The target was pyrimidine/purine nucleoside phosphorylase from Massilia.

Target sequence: MGNSQFDHVSVTKKANIYFDGKCISHNLVFPDQTRKTLGVIMPGTLTFGTDTPEVMEIVQGKCRARIGPDGEWKTYEGGQQFRVPGQSSFEIEVSEPVHYVCHFSNQ

Starting minibinder: GRIRIRVERDDNFLVVEIEFGRVVSEVEFFRIRAVLSAIFTRNGIPHRILIDPENNKIYVQSLSLRRKELTIEIPIEEILSELLD

Every structure and binding effect here was predicted by computer, not measured.

## Round 1: Val15→Thr and Arg33→Glu

Binder Val15 grazed target Tyr18, while the helical Arg33 brushed target Gly49, Thr50, Gln87 and Ser88. Following Val15→Thr and Arg33→Glu, predicted binding was essentially unaltered. The variant could not be placed reliably on the target, so its contacts offered no explanation. The starting design remained the reference, the best so far and the base for the next mutation.

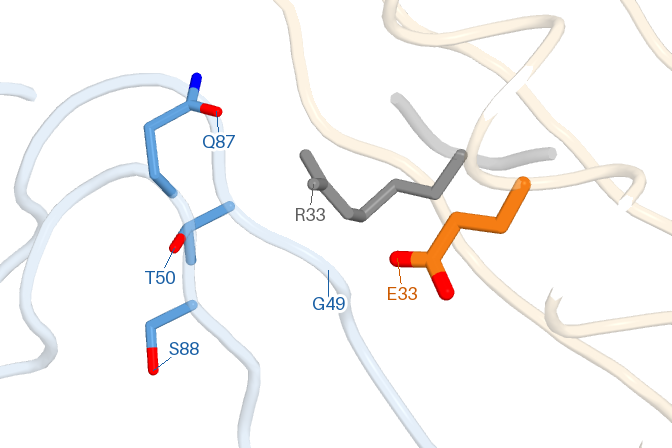
Arg33→Glu, with the old side chain gray, the new one orange, and target Gly49, Thr50, Gln87 and Ser88 blue. Each close-up shows one of several predicted models, with close polar atoms joined by dashes; a bond that most other predictions lack is treated as absent in the text.

## Round 2: Pro46→Lys

Pro46, in a binder loop, had no consistent partner. With Pro46→Lys on the binder, predicted affinity increased relative to the reference. Lys46 rested against target Thr52, and backbone hydrogen bonds appeared from binder His47 to target Asp51 and binder Asn12 to target Arg35, although binder Glu26 lost its salt bridge to target Arg66. Removing the rigid proline may have let the adjoining strand settle. This became the reference.

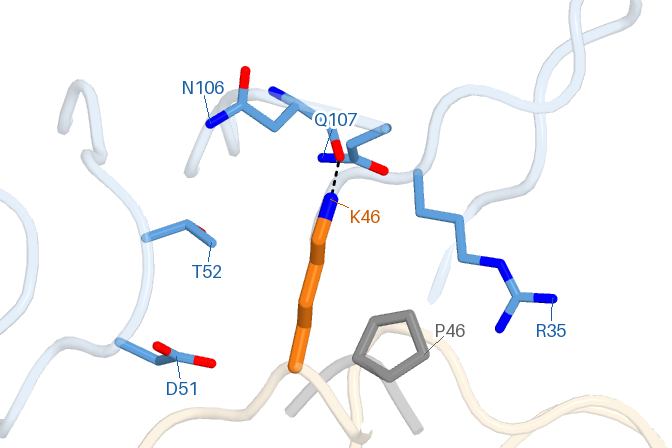
Pro46→Lys with target Arg35, Asp51 and Thr52.

## Round 3: Glu8→Lys and Gln61→Asn

On the binder's strands, Glu8 formed a salt bridge with target Lys14, and Gln61 hydrogen-bonded to target Asn27. Predicted binding after Glu8→Lys and Gln61→Asn: reduced. No dependable structure emerged. Repulsion from target Lys14 or the shorter reach of asparagine could have been responsible.

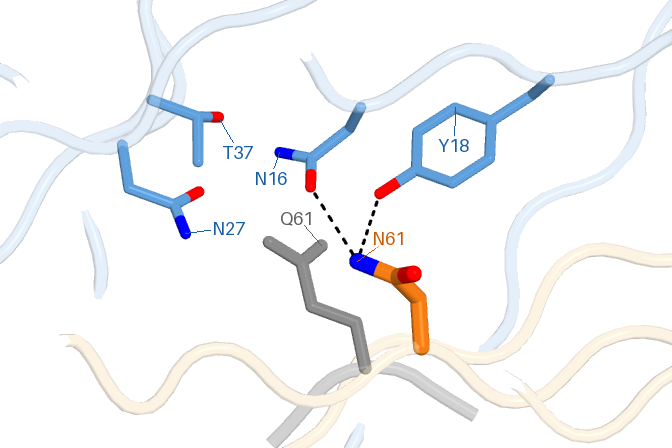
Gln61→Asn with target Asn16, Tyr18 and Asn27.

## Round 4: Asp10→Glu and Thr41→Arg

Binder loop residue Asp10 skimmed target Thr12, and the helical Thr41 only just reached target Asp51 and Gln87. Following Asp10→Glu and Thr41→Arg, modelled binding was greatly enhanced.

Arg41 formed a salt bridge with target Asp51 and lay against target Gln87, which also gained a hydrogen bond from binder Ser37. Glu10 made only glancing contacts. The new charge pair seemed the likelier cause, though neither mutation was tested alone. Both were carried forward.

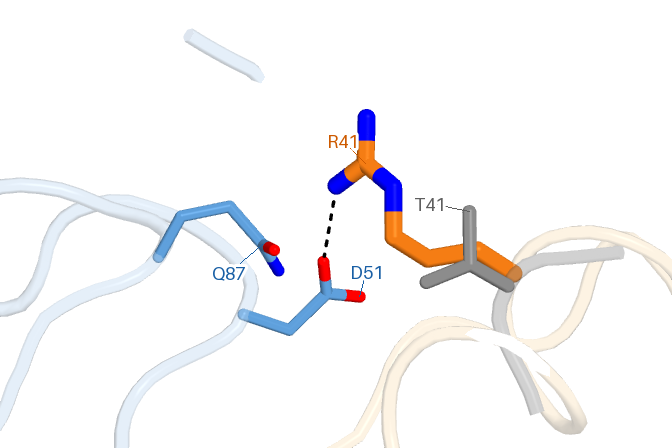
Thr41→Arg with target Asp51 and Gln87.

## Round 5: Glu8→Asp

Binder Glu8 still paired with target Lys14. With Glu8→Asp, computed affinity roughly matched the reference. The shorter acid kept the salt bridge, suggesting that charge mattered more than length here. The reference retained Glu8.

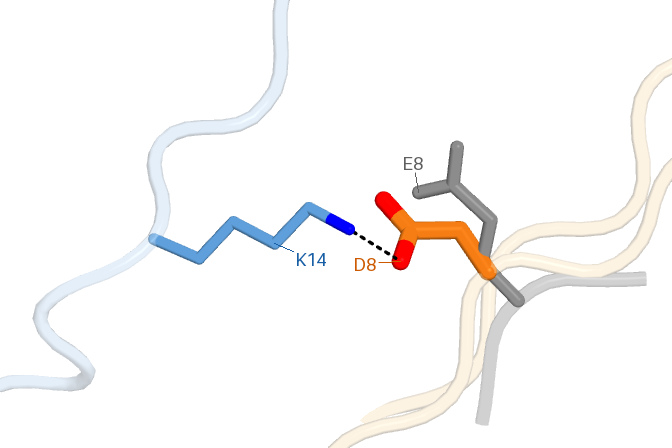
Glu8→Asp with target Lys14.

## Round 6: Leu50→Val

Leu50, on the binder's third strand, nestled against the target's aromatic patch of Tyr18, Phe19 and Phe48. Expected binding after Leu50→Val: sharply reduced. Valine touched the same rings, so no lost partner explained the drop. Its shorter side chain may have filled the space less completely.

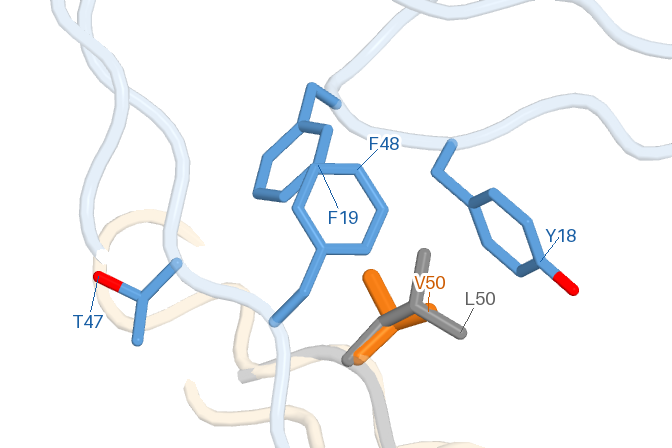
Leu50→Val with target Tyr18, Phe19 and Phe48.

## Round 7: Leu50→Ile

The same leucine in the aromatic patch was exchanged for its isomer. Following Leu50→Ile, predicted binding was reduced. Isoleucine met target Tyr18 and Phe48 but no longer Phe19. Like valine, it branches close to the backbone, so shape and reach probably counted alongside hydrophobicity.

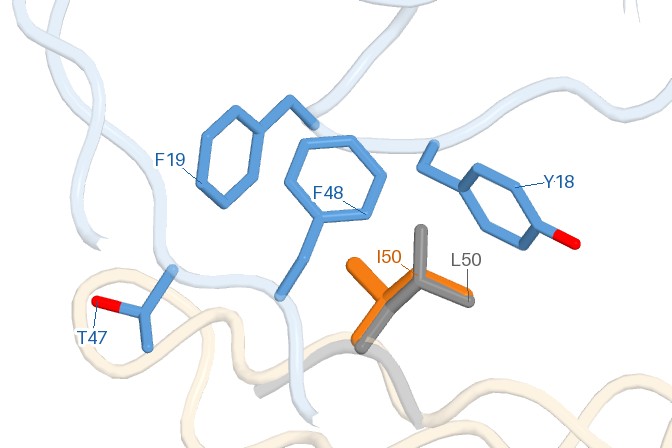
Leu50→Ile with target Tyr18, Phe19 and Phe48.

## Round 8: Arg48→Asn and Leu65→Asp

Arg48, also on the binder's third strand, formed a salt bridge with target Glu54 and lay across target Phe48, Cys102 and Phe104. Binder loop residue Leu65 grazed target Arg35. With Arg48→Asn and Leu65→Asp, modelled affinity fell far below the reference.

Both new side chains made only faint contact, and the salt bridge disappeared. Losing arginine's reach and charge was a plausible cause, but this round could not separate the mutations.

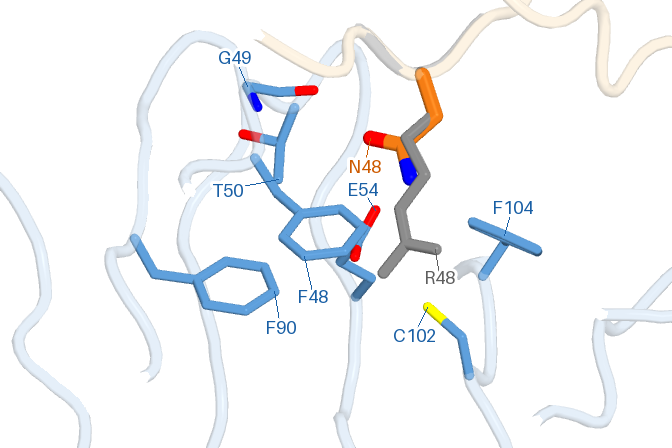
Arg48→Asn with target Phe48, Glu54, Cys102 and Phe104.

## Round 9: Ile49→Gly

Binder Ile49 sat against target Gly49, and a hydrogen bond between their backbones joined the strands. Computed binding after Ile49→Gly: greatly reduced. The variant's placement was uncertain. Glycine can still make backbone hydrogen bonds, but it may have loosened the strand while removing side-chain packing.

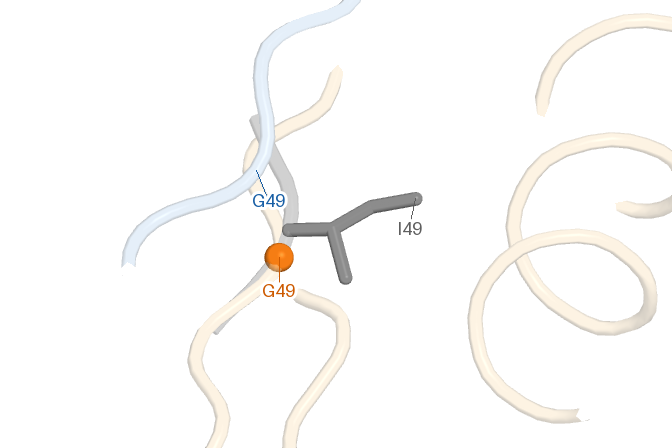
Binder Ile49→Gly with target Gly49.

## Round 10: Arg41→Tyr

From the binder's helix, Arg41 paired with target Asp51 and leaned on target Gln87. Following Arg41→Tyr, predicted binding was much reduced. Tyrosine found no lasting partner, and binder Ser37 lost its hydrogen bond to target Gln87. A neutral ring apparently could not replace a flexible, positive side chain beside this acid.

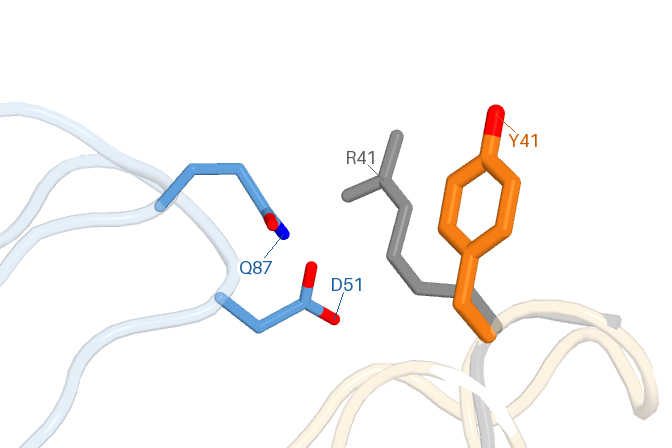
Arg41→Tyr with target Asp51 and Gln87.

## Round 11: Arg48→Asn

Binder Arg48, spanning target Glu54 and the nearby hydrophobic surface, was now mutated alone. With Arg48→Asn, expected affinity decreased steeply relative to the reference. Asparagine hydrogen-bonded to target Glu54 but supplied neither the salt bridge nor the packing. Their loss probably explained the drop, which did not require Leu65→Asp.

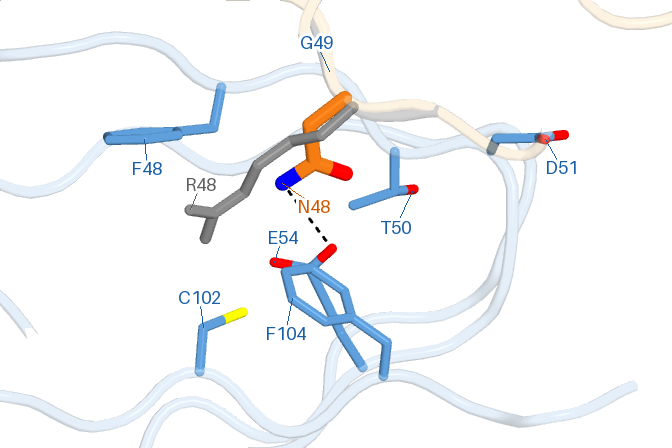
Arg48→Asn with target Phe48, Asp51, Glu54 and Phe104.

## Round 12: Tyr59→Lys

Tyr59, on the binder's fourth strand, rested against target Tyr18. Modelled binding after Tyr59→Lys: reduced. Lysine made no persistent contact. Elsewhere, binder Glu8 lost its salt bridge to target Lys14, while binder Glu26 regained one with target Arg66. The target's tyrosine seemed to prefer a neighboring ring to a charged chain.

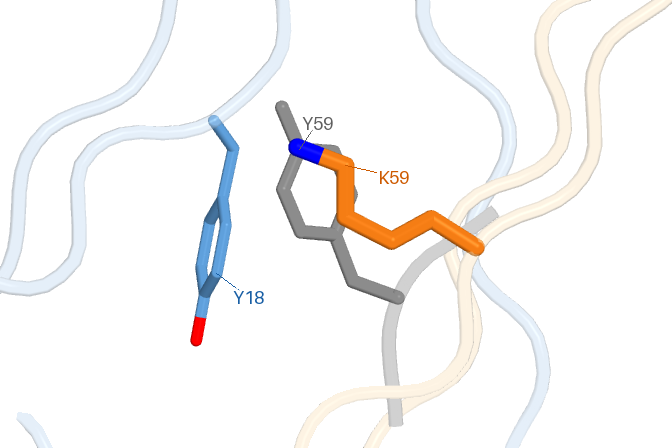
Tyr59→Lys with target Tyr18.

## Round 13: Arg48→Gly

This mutation removed the binder side chain that touched target Phe48, Glu54, Cys102 and Phe104. Following Arg48→Gly, computed binding was severely reduced. There was no trustworthy structure to inspect, but the result fitted a need for both length and positive charge.

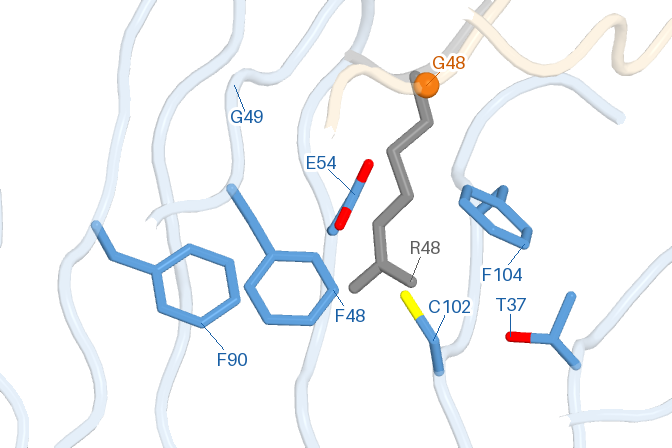
Arg48→Gly with target Phe48, Glu54, Cys102 and Phe104.

## Round 14: Gln61→Tyr and Leu63→Pro

Binder Gln61 hydrogen-bonded to target Asn27. In the following loop, Leu63 touched target Phe104 and made a backbone hydrogen bond to target Arg35. With Gln61→Tyr and Leu63→Pro, predicted affinity decreased relative to the reference.

The binder shifted on the target. Tyr61 hydrogen-bonded to target Asn16 and lay against it and Tyr18, but Pro63 merely brushed target Asn16 and Asn27. Losing leucine's contacts may have outweighed tyrosine's gains, though either mutation could have contributed.

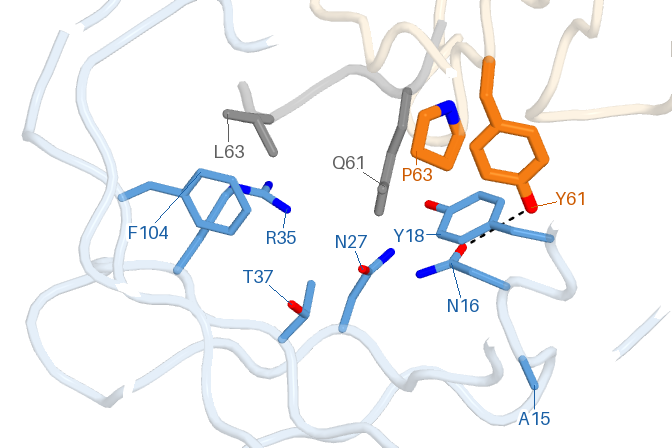
Gln61→Tyr and Leu63→Pro with target Asn16, Tyr18, Asn27, Arg35 and Phe104.

## Round 15: Leu50→Met and Gln61→Arg

Binder Leu50 occupied the aromatic patch, and Gln61 bonded to target Asn27. Expected binding after Leu50→Met and Gln61→Arg: reduced.

Met50 kept leucine's partners, while Arg61 hydrogen-bonded to target Asn16 and pressed against it and Tyr18. However, binder Asn12 and Leu63 lost their backbone hydrogen bonds to target Arg35. The longer side chains may have disturbed the surrounding fit, but their individual effects remained unresolved.

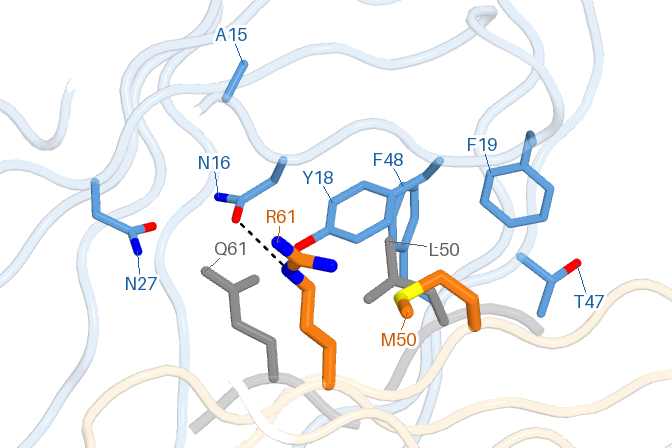
Leu50→Met and Gln61→Arg with target Asn16, Tyr18, Phe19, Asn27 and Phe48.

## Round 16: Leu50→Tyr

In the reference, binder Leu50 still lay against target Tyr18, Phe19 and Phe48. Following Leu50→Tyr, predicted binding was enhanced.

Tyrosine kept those partners, and binder Gln61 gained hydrogen bonds to target Asn16 and Tyr18, although binder Asn12 and Phe13 lost contacts. A broad ring probably covered the aromatic patch better than the nonaromatic side chains tried there. The mutation was kept.

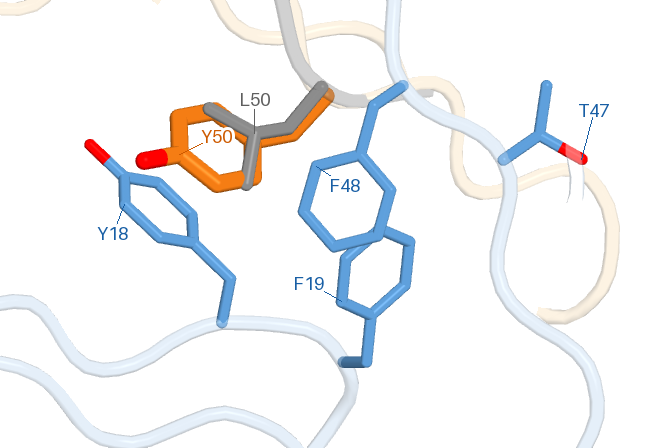
Leu50→Tyr with target Tyr18, Phe19 and Phe48.

## What this target wants from a binder

The best design overall came from round 16. It carried Asp10→Glu, Thr41→Arg, Pro46→Lys and Leu50→Tyr, had a confidently modelled interface, and was predicted to bind far better than the start.

Final sequence: GRIRIRVEREDNFLVVEIEFGRVVSEVEFFRIRAVLSAIFRRNGIKHRIYIDPENNKIYVQSLSLRRKELTIEIPIEEILSELLD

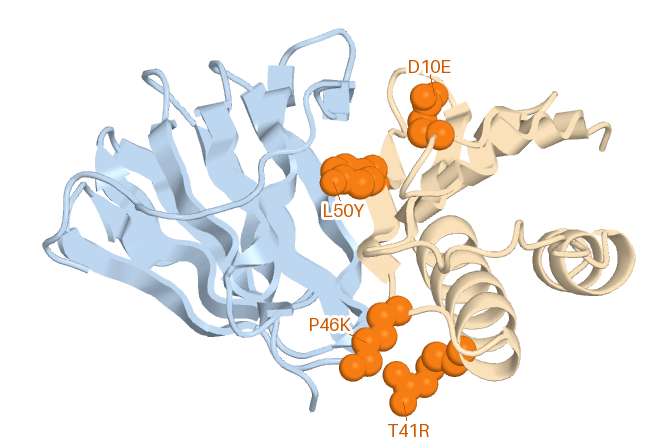
The final complex, with the target pale blue, the binder pale orange, and side chains that differ from the start as orange spheres.

The predictions favored an interface built on strand pairing, with the backbones of binder Ile49 and Ile51 bonded to target Gly49 and Thr47. Beside it, they favored aromatic side chains at binder positions 50 and 59, both meeting target Tyr18, with Tyr50 also covering target Phe19 and Phe48.

Around that core, they favored complementary charges: long, positive side chains at binder positions 41 and 48, facing target Asp51 and Glu54, with either acid acceptable at binder position 8, facing target Lys14. Lysine was preferred to proline at binder position 46.

The predictions argued most strongly against shortening binder Arg48, or placing glycine at 49, valine at 50 or tyrosine at 41. Isoleucine at 50 and lysine at 59 also lowered predicted binding. Binder Gln61 and Leu63 seemed worth keeping, though that evidence came only from paired mutations.